The target is isopentenyl-diphosphate Delta-isomerase from Mycobacteriales.

Target sequence: MIIHNERRLPVAPKQPPLTADSEHVVLLDDALLPAGSAPKATVHDAETPLHLALSCYLFDQDRRLFVSQRARSKLTWPGVVTNSACGHPLPGEPLHHAARRVVRRELGCEIRELSTVLPHFSYRAVSSANIVEWEYCPVVVARVDSRELSPNPEEVEGGLWLRWDSFVELARQPEAMGLSPWCRLQMKELGEHQAPYERADRTNELPGYLQ

Starting nanobody, numbered sequentially along the chain: QVQLVESGGGLVQPGGSLRLSCAASGSIGSLLSSGWYRQAPGKQRELVAHIKSDGSTRYADSVKGRFTISRDNAKNTVYLQMNSLKPEDTAVYYCNEFRMEPVDPSGEIYLIKNSWGQGTQVTVSS

Predicted complex (target, then binder):
């Protein structure tokens, strides 16, 4: 992995290009410390390295969760039902800054309140297309205004606003809902006895590079 | 079900203007947002212009100052006024809407639905 990739700027530098092709994810060592970066556009394959991610659970002014369906155009788990949003912090980006950026870009919402409820969550999953996800993926809970929802159709196919208890009940039913593997694992850790927004904020347990 | 029908595309010379329309019919759900996207041959679909239900707008950098998105709520129609057209604006233009509607009589569950039109060709050629 190349960690020293510096170059001289031109005499009259222009604005850096800002495209999906230039976006990088943070690679991690087995101690969950930053160990380089890789282009997001090509990082997911049959040998995806461990990298940094985040998952968001968004609740509106009436305590309804946004449950999203991933756009059918997505490379990984297209059309799958999942938590509200997922994304990848940029190199050097704190977790909460990344959550606000991801939610704004994918759902058009401004986060009003934000906390970290599963600061240590990680997972590995293999899709039916033999694509690997392997992520240290802290989980945040956020409050938004559902009237601000403005999804990006390249990220979101659709979704539901519903109460947490209703979502838990739907998730129990056999074959009723094909949840993403990370959402199923996250729900197990969140448990069924309290809603995620009732949990203590554990942001201080995050690694320093995410604070 | 919401159906979106685009119109107003065509062939135009550089520097010309076109006005695209996207009329929504069917479902009565509440509008969250409307947008215009475009796709040139061999390229990925990209956002052109976007309007939220509160009237706030957003544009791709390549069209700022030349294109204007607007909406007539009474007609359930979103428009894209395209001025100072360039050959690089040549693409199929698609409208998109997200709407929110209650699923149950109690209003406890809301469905968010994505709808796309079939597209209208815009060609800018000398």
């Amino acid at each position: 992995m190349i960690i020293h990739n510096e170059r001289r700027l031109p005499v009259a530098p222009k604005q850096p290009p800002l495209t999906a092709d230039s976006e990088h994810v943070v690679l991690l060592d087995d101690a969950l410390l930053p160990a380089g970066s890789a282009p997001k556009a090509t990082v997911h394959d049959a040998e995806t390295p461990l990298h940094l991610a985040l998952s968001c659970y968004l609740f509106d002014q009436d305590r309804r969760l946004f449950v999203s369906q991933r756009a059918r155009s997505k490379l990984t788990w297209p059309g799958v039902v999942t938590n509200s949003a997922c994304g990848h912090p940029l190199p050097g980006e704190p977790l909460h800054h990344a959550a606000r950026r991801v939610v704004r870009r994918e759902l058009g919402c401004e986060i009003r309140e934000l906390s970290t409820v599963l600061p240590h969550f990680s997972y590995r999953a293999v899709s039916s297309a033999n694509i690997v996800e392997w992520e240290y993926c802290p989980v945040v809970v956020a409050r938004v205004d559902s009237r601000e929802l403005s999804p990006n159709p390249e990220e979101v196919e659709g979704g539901l606003w519903l109460r947490w208890d209703s979502f838990v009940e739907l998730a129990r039913q056999p074959e009723a809902m094909g949840l993403s593997p990370w959402c199923r694992l996250q729900m197990k850790e969140l448990g069924e006895h309290q809603a995620p927004y009732e949990r203590a904020d554990r942001t201080n347990e995050l690694p320093g590079y995410l604070q | 079900q919401v159906q979106l029908v685009e119109s107003g595309g065509g062939l135009v010379q550089p520097g010309g203007s076109l006005r695209l329309s996207c009329a929504a019919s069917g479902s009565i759900g509440s509008l969250l947002s409307s947008g215009w996207y475009r796709q040139a041959p061999g390229k990925q679909r990209e956002l052109v212009a976007h309007i939220k239900s509160d009237g706030s707008t957003r544009y791709a950098d390549s069209v700022k100052g030349r294109f204007t998105i607007s909406r007539d709520n009474a007609k359930n129609t979103v428009y894209l006024q395209m001025n100072s057209l360039k050959p690089e604006d040549t693409a199929v233009y698609y409208c998109n809407e997200f709407r929110m509607e209650p699923v149950d009589p109690s209003g406890e569950i809301y469905l968010i639905k994505n709808s796309w039109g079939q597209g209208t060709q815009v060609t800018v050629s000398s």

All structures and binding effects described here are predicted by computation, not measured in a laboratory.

## Trial 1: Positions 52 and 98

Given Lys52 to Arg and Phe98 to Leu, predicted binding drops sharply. In the starting binder, Lys52 of CDR2 hydrogen-bonds to the backbone of target Gly108 and Glu148 and rests against Ser150. Phe98 of CDR3 lies against target Pro151 and Pro153. The variant has no reliable bound structure, and the two effects cannot be separated.

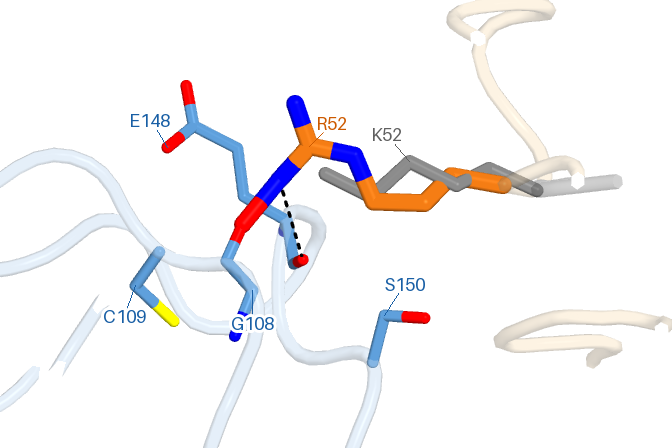
Lys52 to Arg near target Gly108, Glu148 and Ser150, with the old side chain gray, the new one orange and target residues blue. These views use one predicted model apiece and draw its polar contacts as dashes; the discussion ignores those that don't recur across predictions.

## Trial 2: Positions 52 and 98

The variant with Lys52 to Ala and Phe98 to Ile is expected to bind far less tightly than the parent sequence. Again, no dependable complex emerges. Alanine cannot form lysine's side-chain hydrogen bonds, and isoleucine offers the target prolines no flat ring. Either loss could matter.

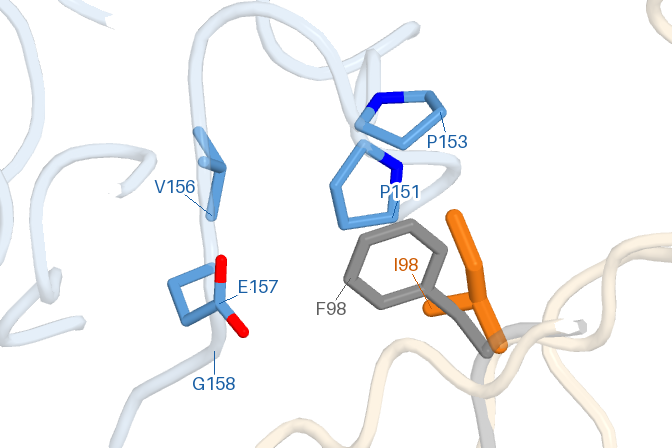
Phe98 to Ile, laid onto the earlier design's pose, near target Pro151 and Pro153.

## Trial 3: Positions 53 and 110

Ser53 to Gly with Tyr110 to Leu is predicted to strengthen binding. In CDR2, Ser53 only grazes target Arg147, and glycine makes no lasting contact. In CDR3, Leu110 preserves tyrosine's packing against target Arg64 and Trp161 and its backbone hydrogen bond with Trp161. An aromatic ring thus seems unnecessary here, but the contacts do not explain the gain. Both substitutions enter the parent sequence.

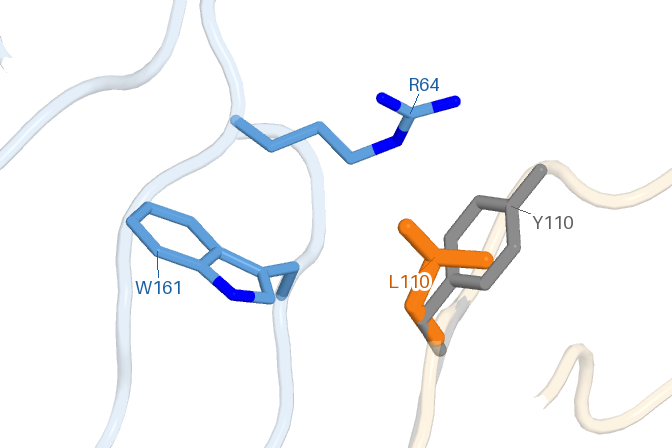
Tyr110 to Leu beside target Arg64 and Trp161.

## Trial 4: Position 52

The model suggests that Lys52 to Ser leaves affinity lower than before. The binder loses its hydrogen bonds to the backbone of target Gly108 and Glu148, and serine only brushes Ser150. Although polar, serine is probably too short to reach the carbonyl oxygens that accept bonds from lysine's amino group.

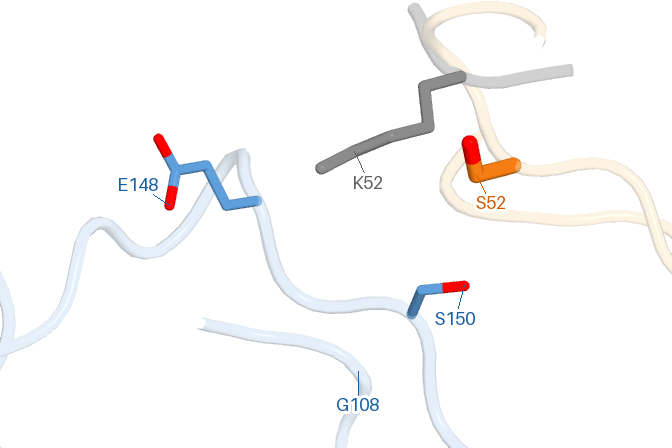
Lys52 to Ser near target Gly108, Glu148 and Ser150.

## Trial 5: Position 114

Asn114 to Phe severely hurts predicted binding. This CDR3 asparagine makes only glancing contact with target Pro153, Val156 and Glu157, yet the variant cannot be placed on the target with confidence. A bulky ring may not fit the existing arrangement, so light contact need not mean spare room.

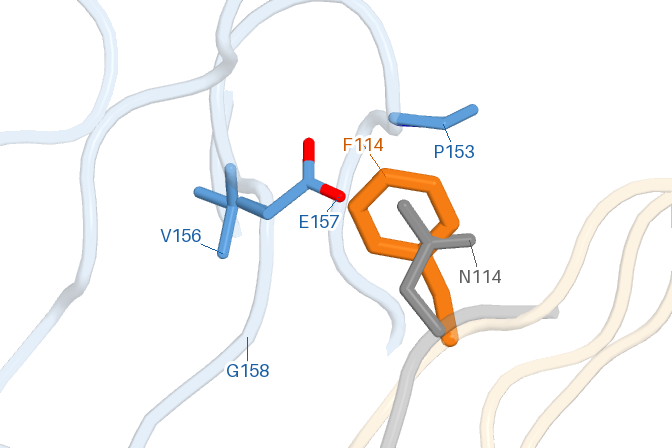
Asn114 to Phe, laid onto the earlier design's pose, near target Pro153, Val156 and Glu157.

## Trial 6: Position 110

With Leu110 to Gly, computed binding falls steeply. Glycine retains the backbone hydrogen bond with target Trp161 but gives up the packing on Trp161 and Arg64. Nearby, binder Glu108 loses its backbone hydrogen bond to target Arg64, and binder Ile109 leaves target Leu162. The leucine side chain appears to steady this whole stretch of CDR3, which flexible glycine may loosen.

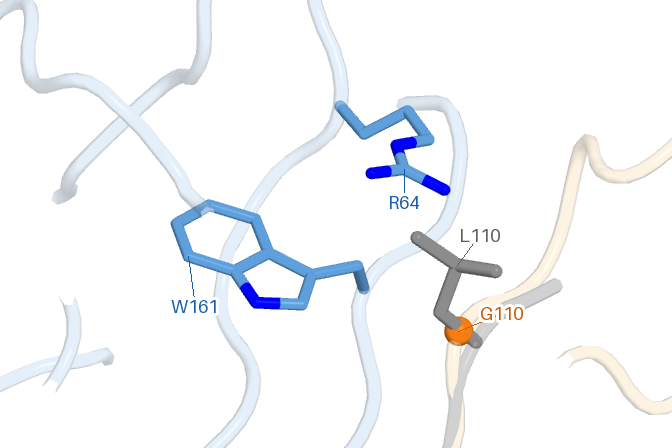
Leu110 to Gly beside target Arg64 and Trp161.

## Trial 7: Positions 98 and 109

The variant carrying Phe98 to Val and Ile109 to Asp is expected to bind much more weakly than the parent sequence. No credible bound arrangement is found. Valine offers less surface to target Pro151 and Pro153, while aspartate brings a charge where isoleucine meets the nonpolar target Leu162. Both are plausible causes.

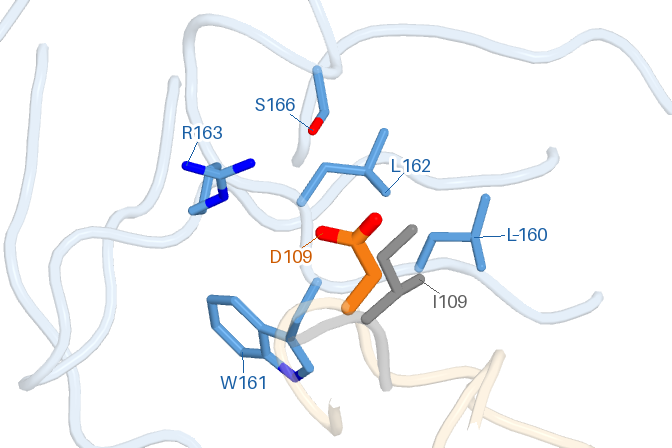
Ile109 to Asp near target Leu160, Trp161 and Leu162.

## Trial 8: Positions 50 and 108

His50 to Thr with Glu108 to Val is predicted to leave binding about the same. In CDR2, threonine loses histidine's hydrogen bond to target Ser150. In CDR3, Val108 keeps the bond to target Arg64, which uses the binder's backbone and so needs no acidic side chain. New contacts, from binder Leu32 to target Arg147 and binder Gln44 to target Gln15, may offset the loss. The parent sequence is retained.

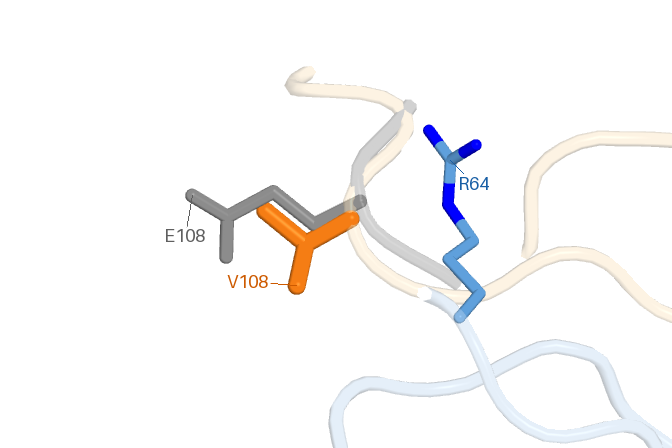
Glu108 to Val beside target Arg64.

## Trial 9: Position 98

The model suggests that Phe98 to Leu leaves affinity far lower than before. This substitution alone is enough to leave no trustworthy complex, and it could account for the result of trial 1. Proline rings pack well against aromatic faces, so target Pro151 and Pro153 probably need more than hydrophobicity. The isoleucine and valine variants agree, although each carries a second substitution.

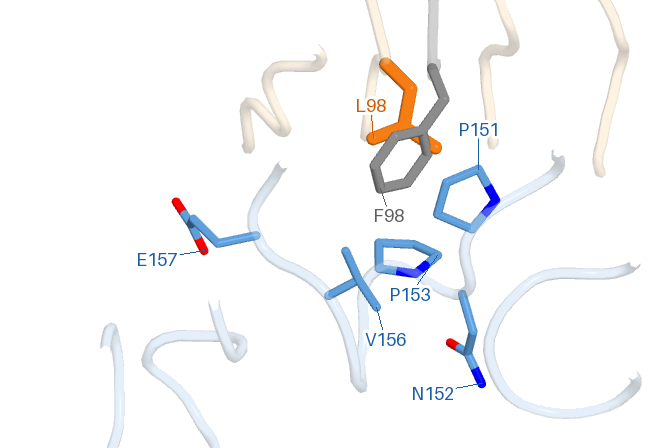
Phe98 to Leu near target Pro151, Asn152 and Pro153.

## Trial 10: Positions 32 and 109

Combining Leu32 to Lys with Ile109 to Leu greatly harms predicted binding. In CDR1, Leu32 sits against target Leu149, whereas lysine finds no stable partner. Binder Leu109 still meets target Leu162 and adds Leu160, but binder Glu108 loses its backbone bond to target Arg64. A charge may be unwelcome beside the nonpolar Leu149, though the altered branching at binder position 109 could also contribute.

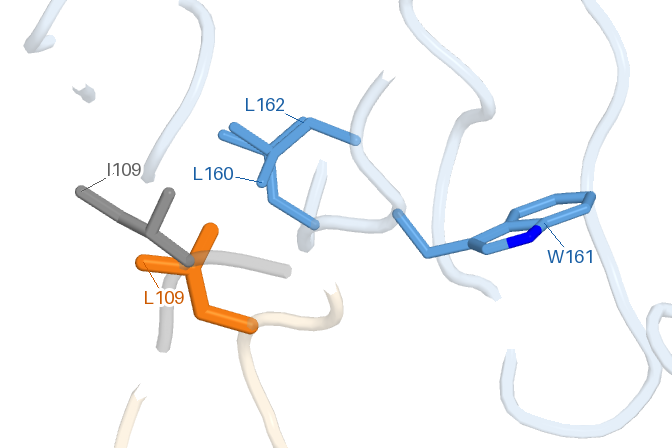
Ile109 to Leu near target Leu160 and Leu162, with the old binder laid onto the new pose.

## Trial 11: Position 111

Given Leu111 to Lys, predicted binding stays level. This CDR3 residue still lies against target Leu160, presumably using lysine's hydrocarbon stem while the charge remains in solvent. Binder Leu32 and Met100 gain contacts with target Arg147 and Ser146, respectively, without net benefit. The parent sequence keeps leucine.

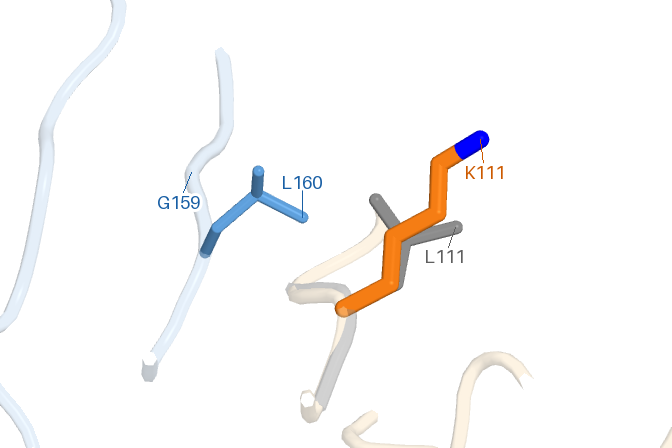
Leu111 to Lys beside target Gly159 and Leu160.

## Trial 12: Positions 107 and 111

The variant with Gly107 to Arg and Leu111 to Pro is expected to bind less tightly than the parent sequence. Binder Pro111 still touches target Leu160, but CDR3 positions 107 and 108 both lose their backbone hydrogen bonds to target Arg64. Replacing glycine may restrict the loop or bring like charges together, while proline may distort the neighboring backbone.

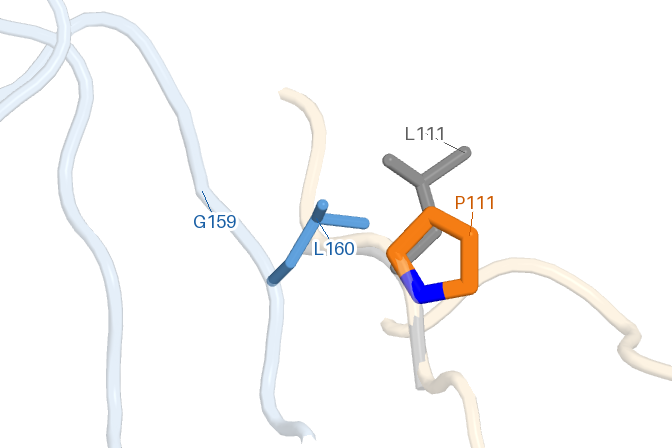
Leu111 to Pro beside target Gly159 and Leu160.

## Trial 13: Positions 112 and 114

Ile112 to Gln with Asn114 to Phe is predicted to weaken binding. Ile112 of CDR3 nestles among target Phe66, Leu149, Gly159 and Trp161. Glutamine keeps the backbone bond with Gly159 and adds hydrogen bonds to Trp161 and the Ser146 backbone, but packs only against Trp161.

Binder Phe114 now meets target Pro151 and Pro153, and the binder shifts. Its Gln44 engages target Gln15, while its Leu32 leaves target Leu149 and its Asn96 and Phe98 leave target Pro153. The new contacts apparently fail to repay the lost packing.

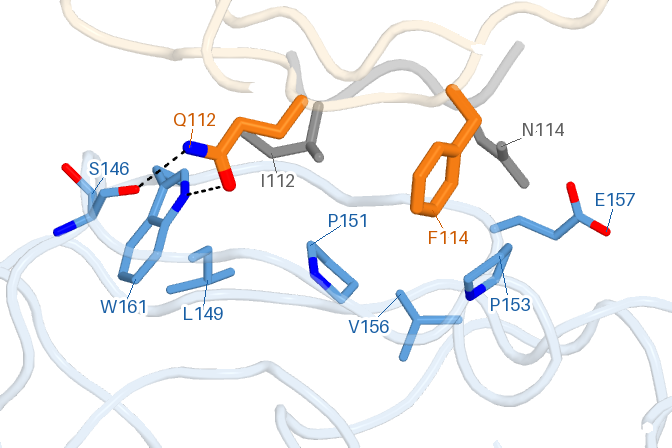
Ile112 to Gln and Asn114 to Phe among target Ser146, Leu149, Pro151, Pro153 and Trp161.

## Trial 14: Position 32

The model suggests that Leu32 to Phe leaves affinity much lower than before. The ring retains target Leu149 and reaches Pro151, and binder Asn114 gains hydrogen bonds to the backbone of target Val156 and Glu157. However, binder Ile112 loses its packing on target Leu149 and Gly159, and binder Glu108 loses its bond to target Arg64. The larger side chain probably crowds CDR3 out of position.

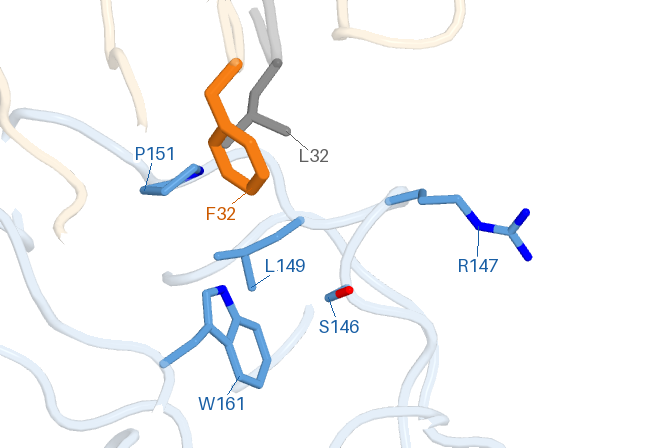
Leu32 to Phe near target Leu149, Pro151 and Trp161.

## Trial 15: Position 110

Leu110 to Val hurts predicted binding. Valine keeps both the backbone bond and the packing with target Trp161 but no longer reaches Arg64. As with glycine, binder Glu108 and Ile109 lose their respective contacts with target Arg64 and Leu162, though the penalty is smaller. This position seems to need the reach of leucine or tyrosine to span both partners.

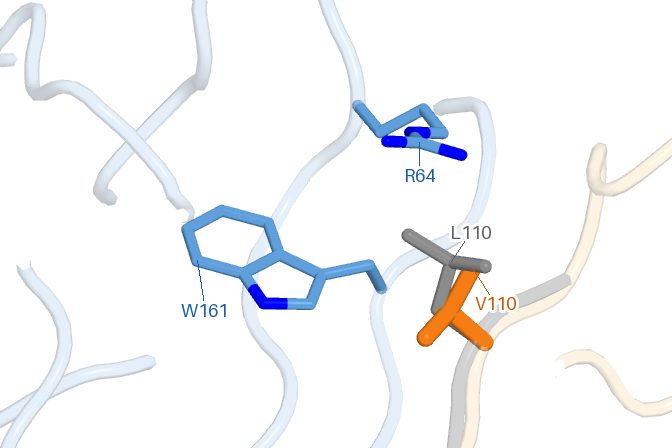
Leu110 to Val beside target Arg64 and Trp161.

## Trial 16: Position 112

With Ile112 to Val, computed binding rises. Valine preserves the packing against target Phe66 and Leu149 and the backbone bond with Gly159, while giving up packing on Gly159 and Trp161. Fewer contacts do not by themselves explain a gain, but a smaller nonpolar side chain may sit more comfortably in a tight space. Val112 joins the parent sequence.

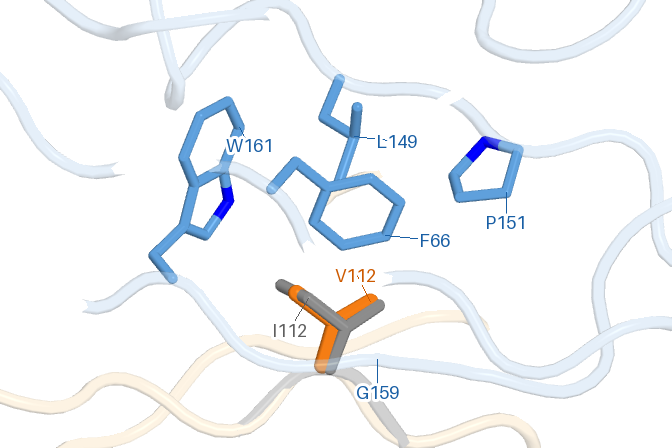
Ile112 to Val among target Phe66, Leu149, Gly159 and Trp161.

## Trial 17: Positions 33 and 53

The variant with Ser33 to Asn and Gly53 to Ser is expected to bind more tightly than the parent sequence. In CDR1, asparagine keeps serine's packing on target Ser150 and adds hydrogen bonds to Ser150 and the Pro151 backbone. Binder Val112 also settles against target Gly159. The restored Ser53 makes no persistent contact, so the new amide is the likelier source of the gain, although it is not tested alone. Both substitutions are carried forward.

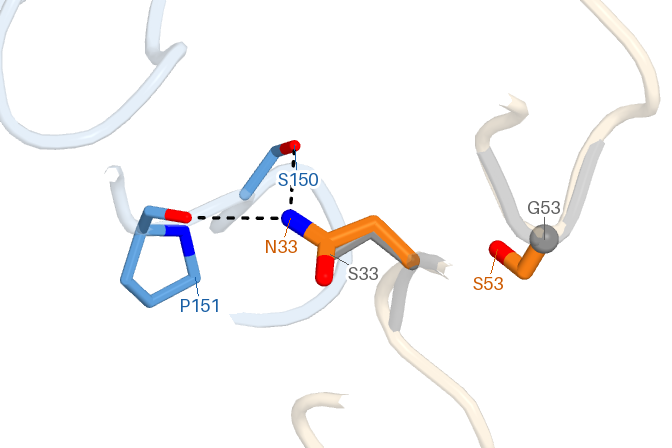
Ser33 to Asn and Gly53 to Ser, with target Ser150 and Pro151 shown and the old binder laid onto the new pose.

## Trial 18: Position 111

Leu111 to Phe is predicted to leave binding essentially unchanged. The ring rests on target Leu160, as leucine and lysine do, and finds no further partner. This contact seems to accept quite different side chains without rewarding extra bulk, and leucine is retained.

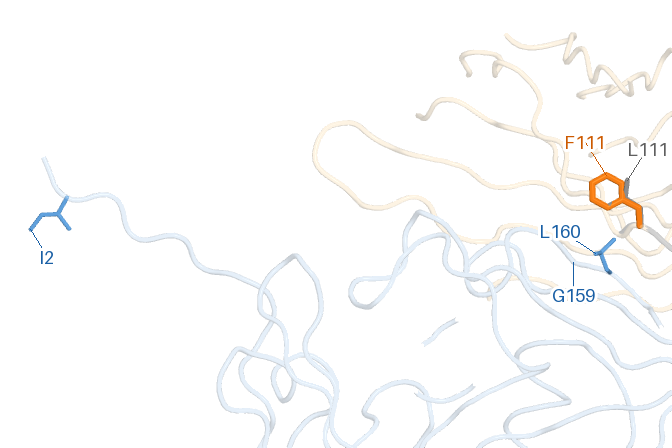
Leu111 to Phe near target Ile2, Gly159 and Leu160.

## What the target wants

The best design comes from trial 17 and differs from the start by Ser33 to Asn, Tyr110 to Leu and Ile112 to Val. It is predicted to bind far better, with a confidently modelled interface.

Final sequence: QVQLVESGGGLVQPGGSLRLSCAASGSIGSLLNSGWYRQAPGKQRELVAHIKSDGSTRYADSVKGRFTISRDNAKNTVYLQMNSLKPEDTAVYYCNEFRMEPVDPSGEILLVKNSWGQGTQVTVSS

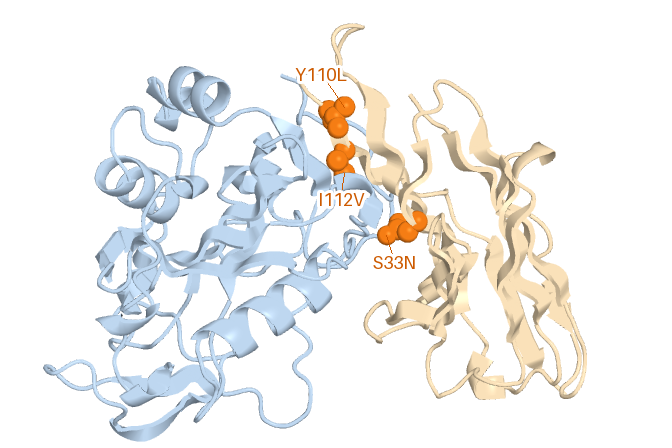
The final complex, with the target pale blue, the binder pale orange and side chains that differ from the start as orange spheres.

The predictions favor a CDR3 whose backbone pairs with target Gly159 and Trp161 through binder positions 112 and 110, and bonds to target Arg64 through positions 107 and 108. Binder position 110 suits a side chain such as leucine, long enough to meet both Arg64 and Trp161. Position 112 suits a compact nonpolar valine against target Phe66 and Leu149. Position 109 keeps a nonpolar contact with target Leu162, while position 111 accepts leucine, lysine or phenylalanine.

Around the target loop from Leu149 to Pro153, the predictions favor the binder's aromatic Phe98 against the prolines, a moderately sized Leu32 against Leu149 and, less certainly, the hydrogen-bonding Asn33 beside Ser150. Binder Lys52 supplies the reach to bond with the backbone of target Gly108.

They disfavor removing the ring at binder position 98, shortening Lys52 or Leu110, and placing phenylalanine at 32 or 114. Charges at 32, 107 or 109, proline at 111 and glutamine at 112 are also suspect, though each appears only in a paired substitution. New contacts are not expected to help when they displace the packing and backbone bonds that hold CDR3 against the target.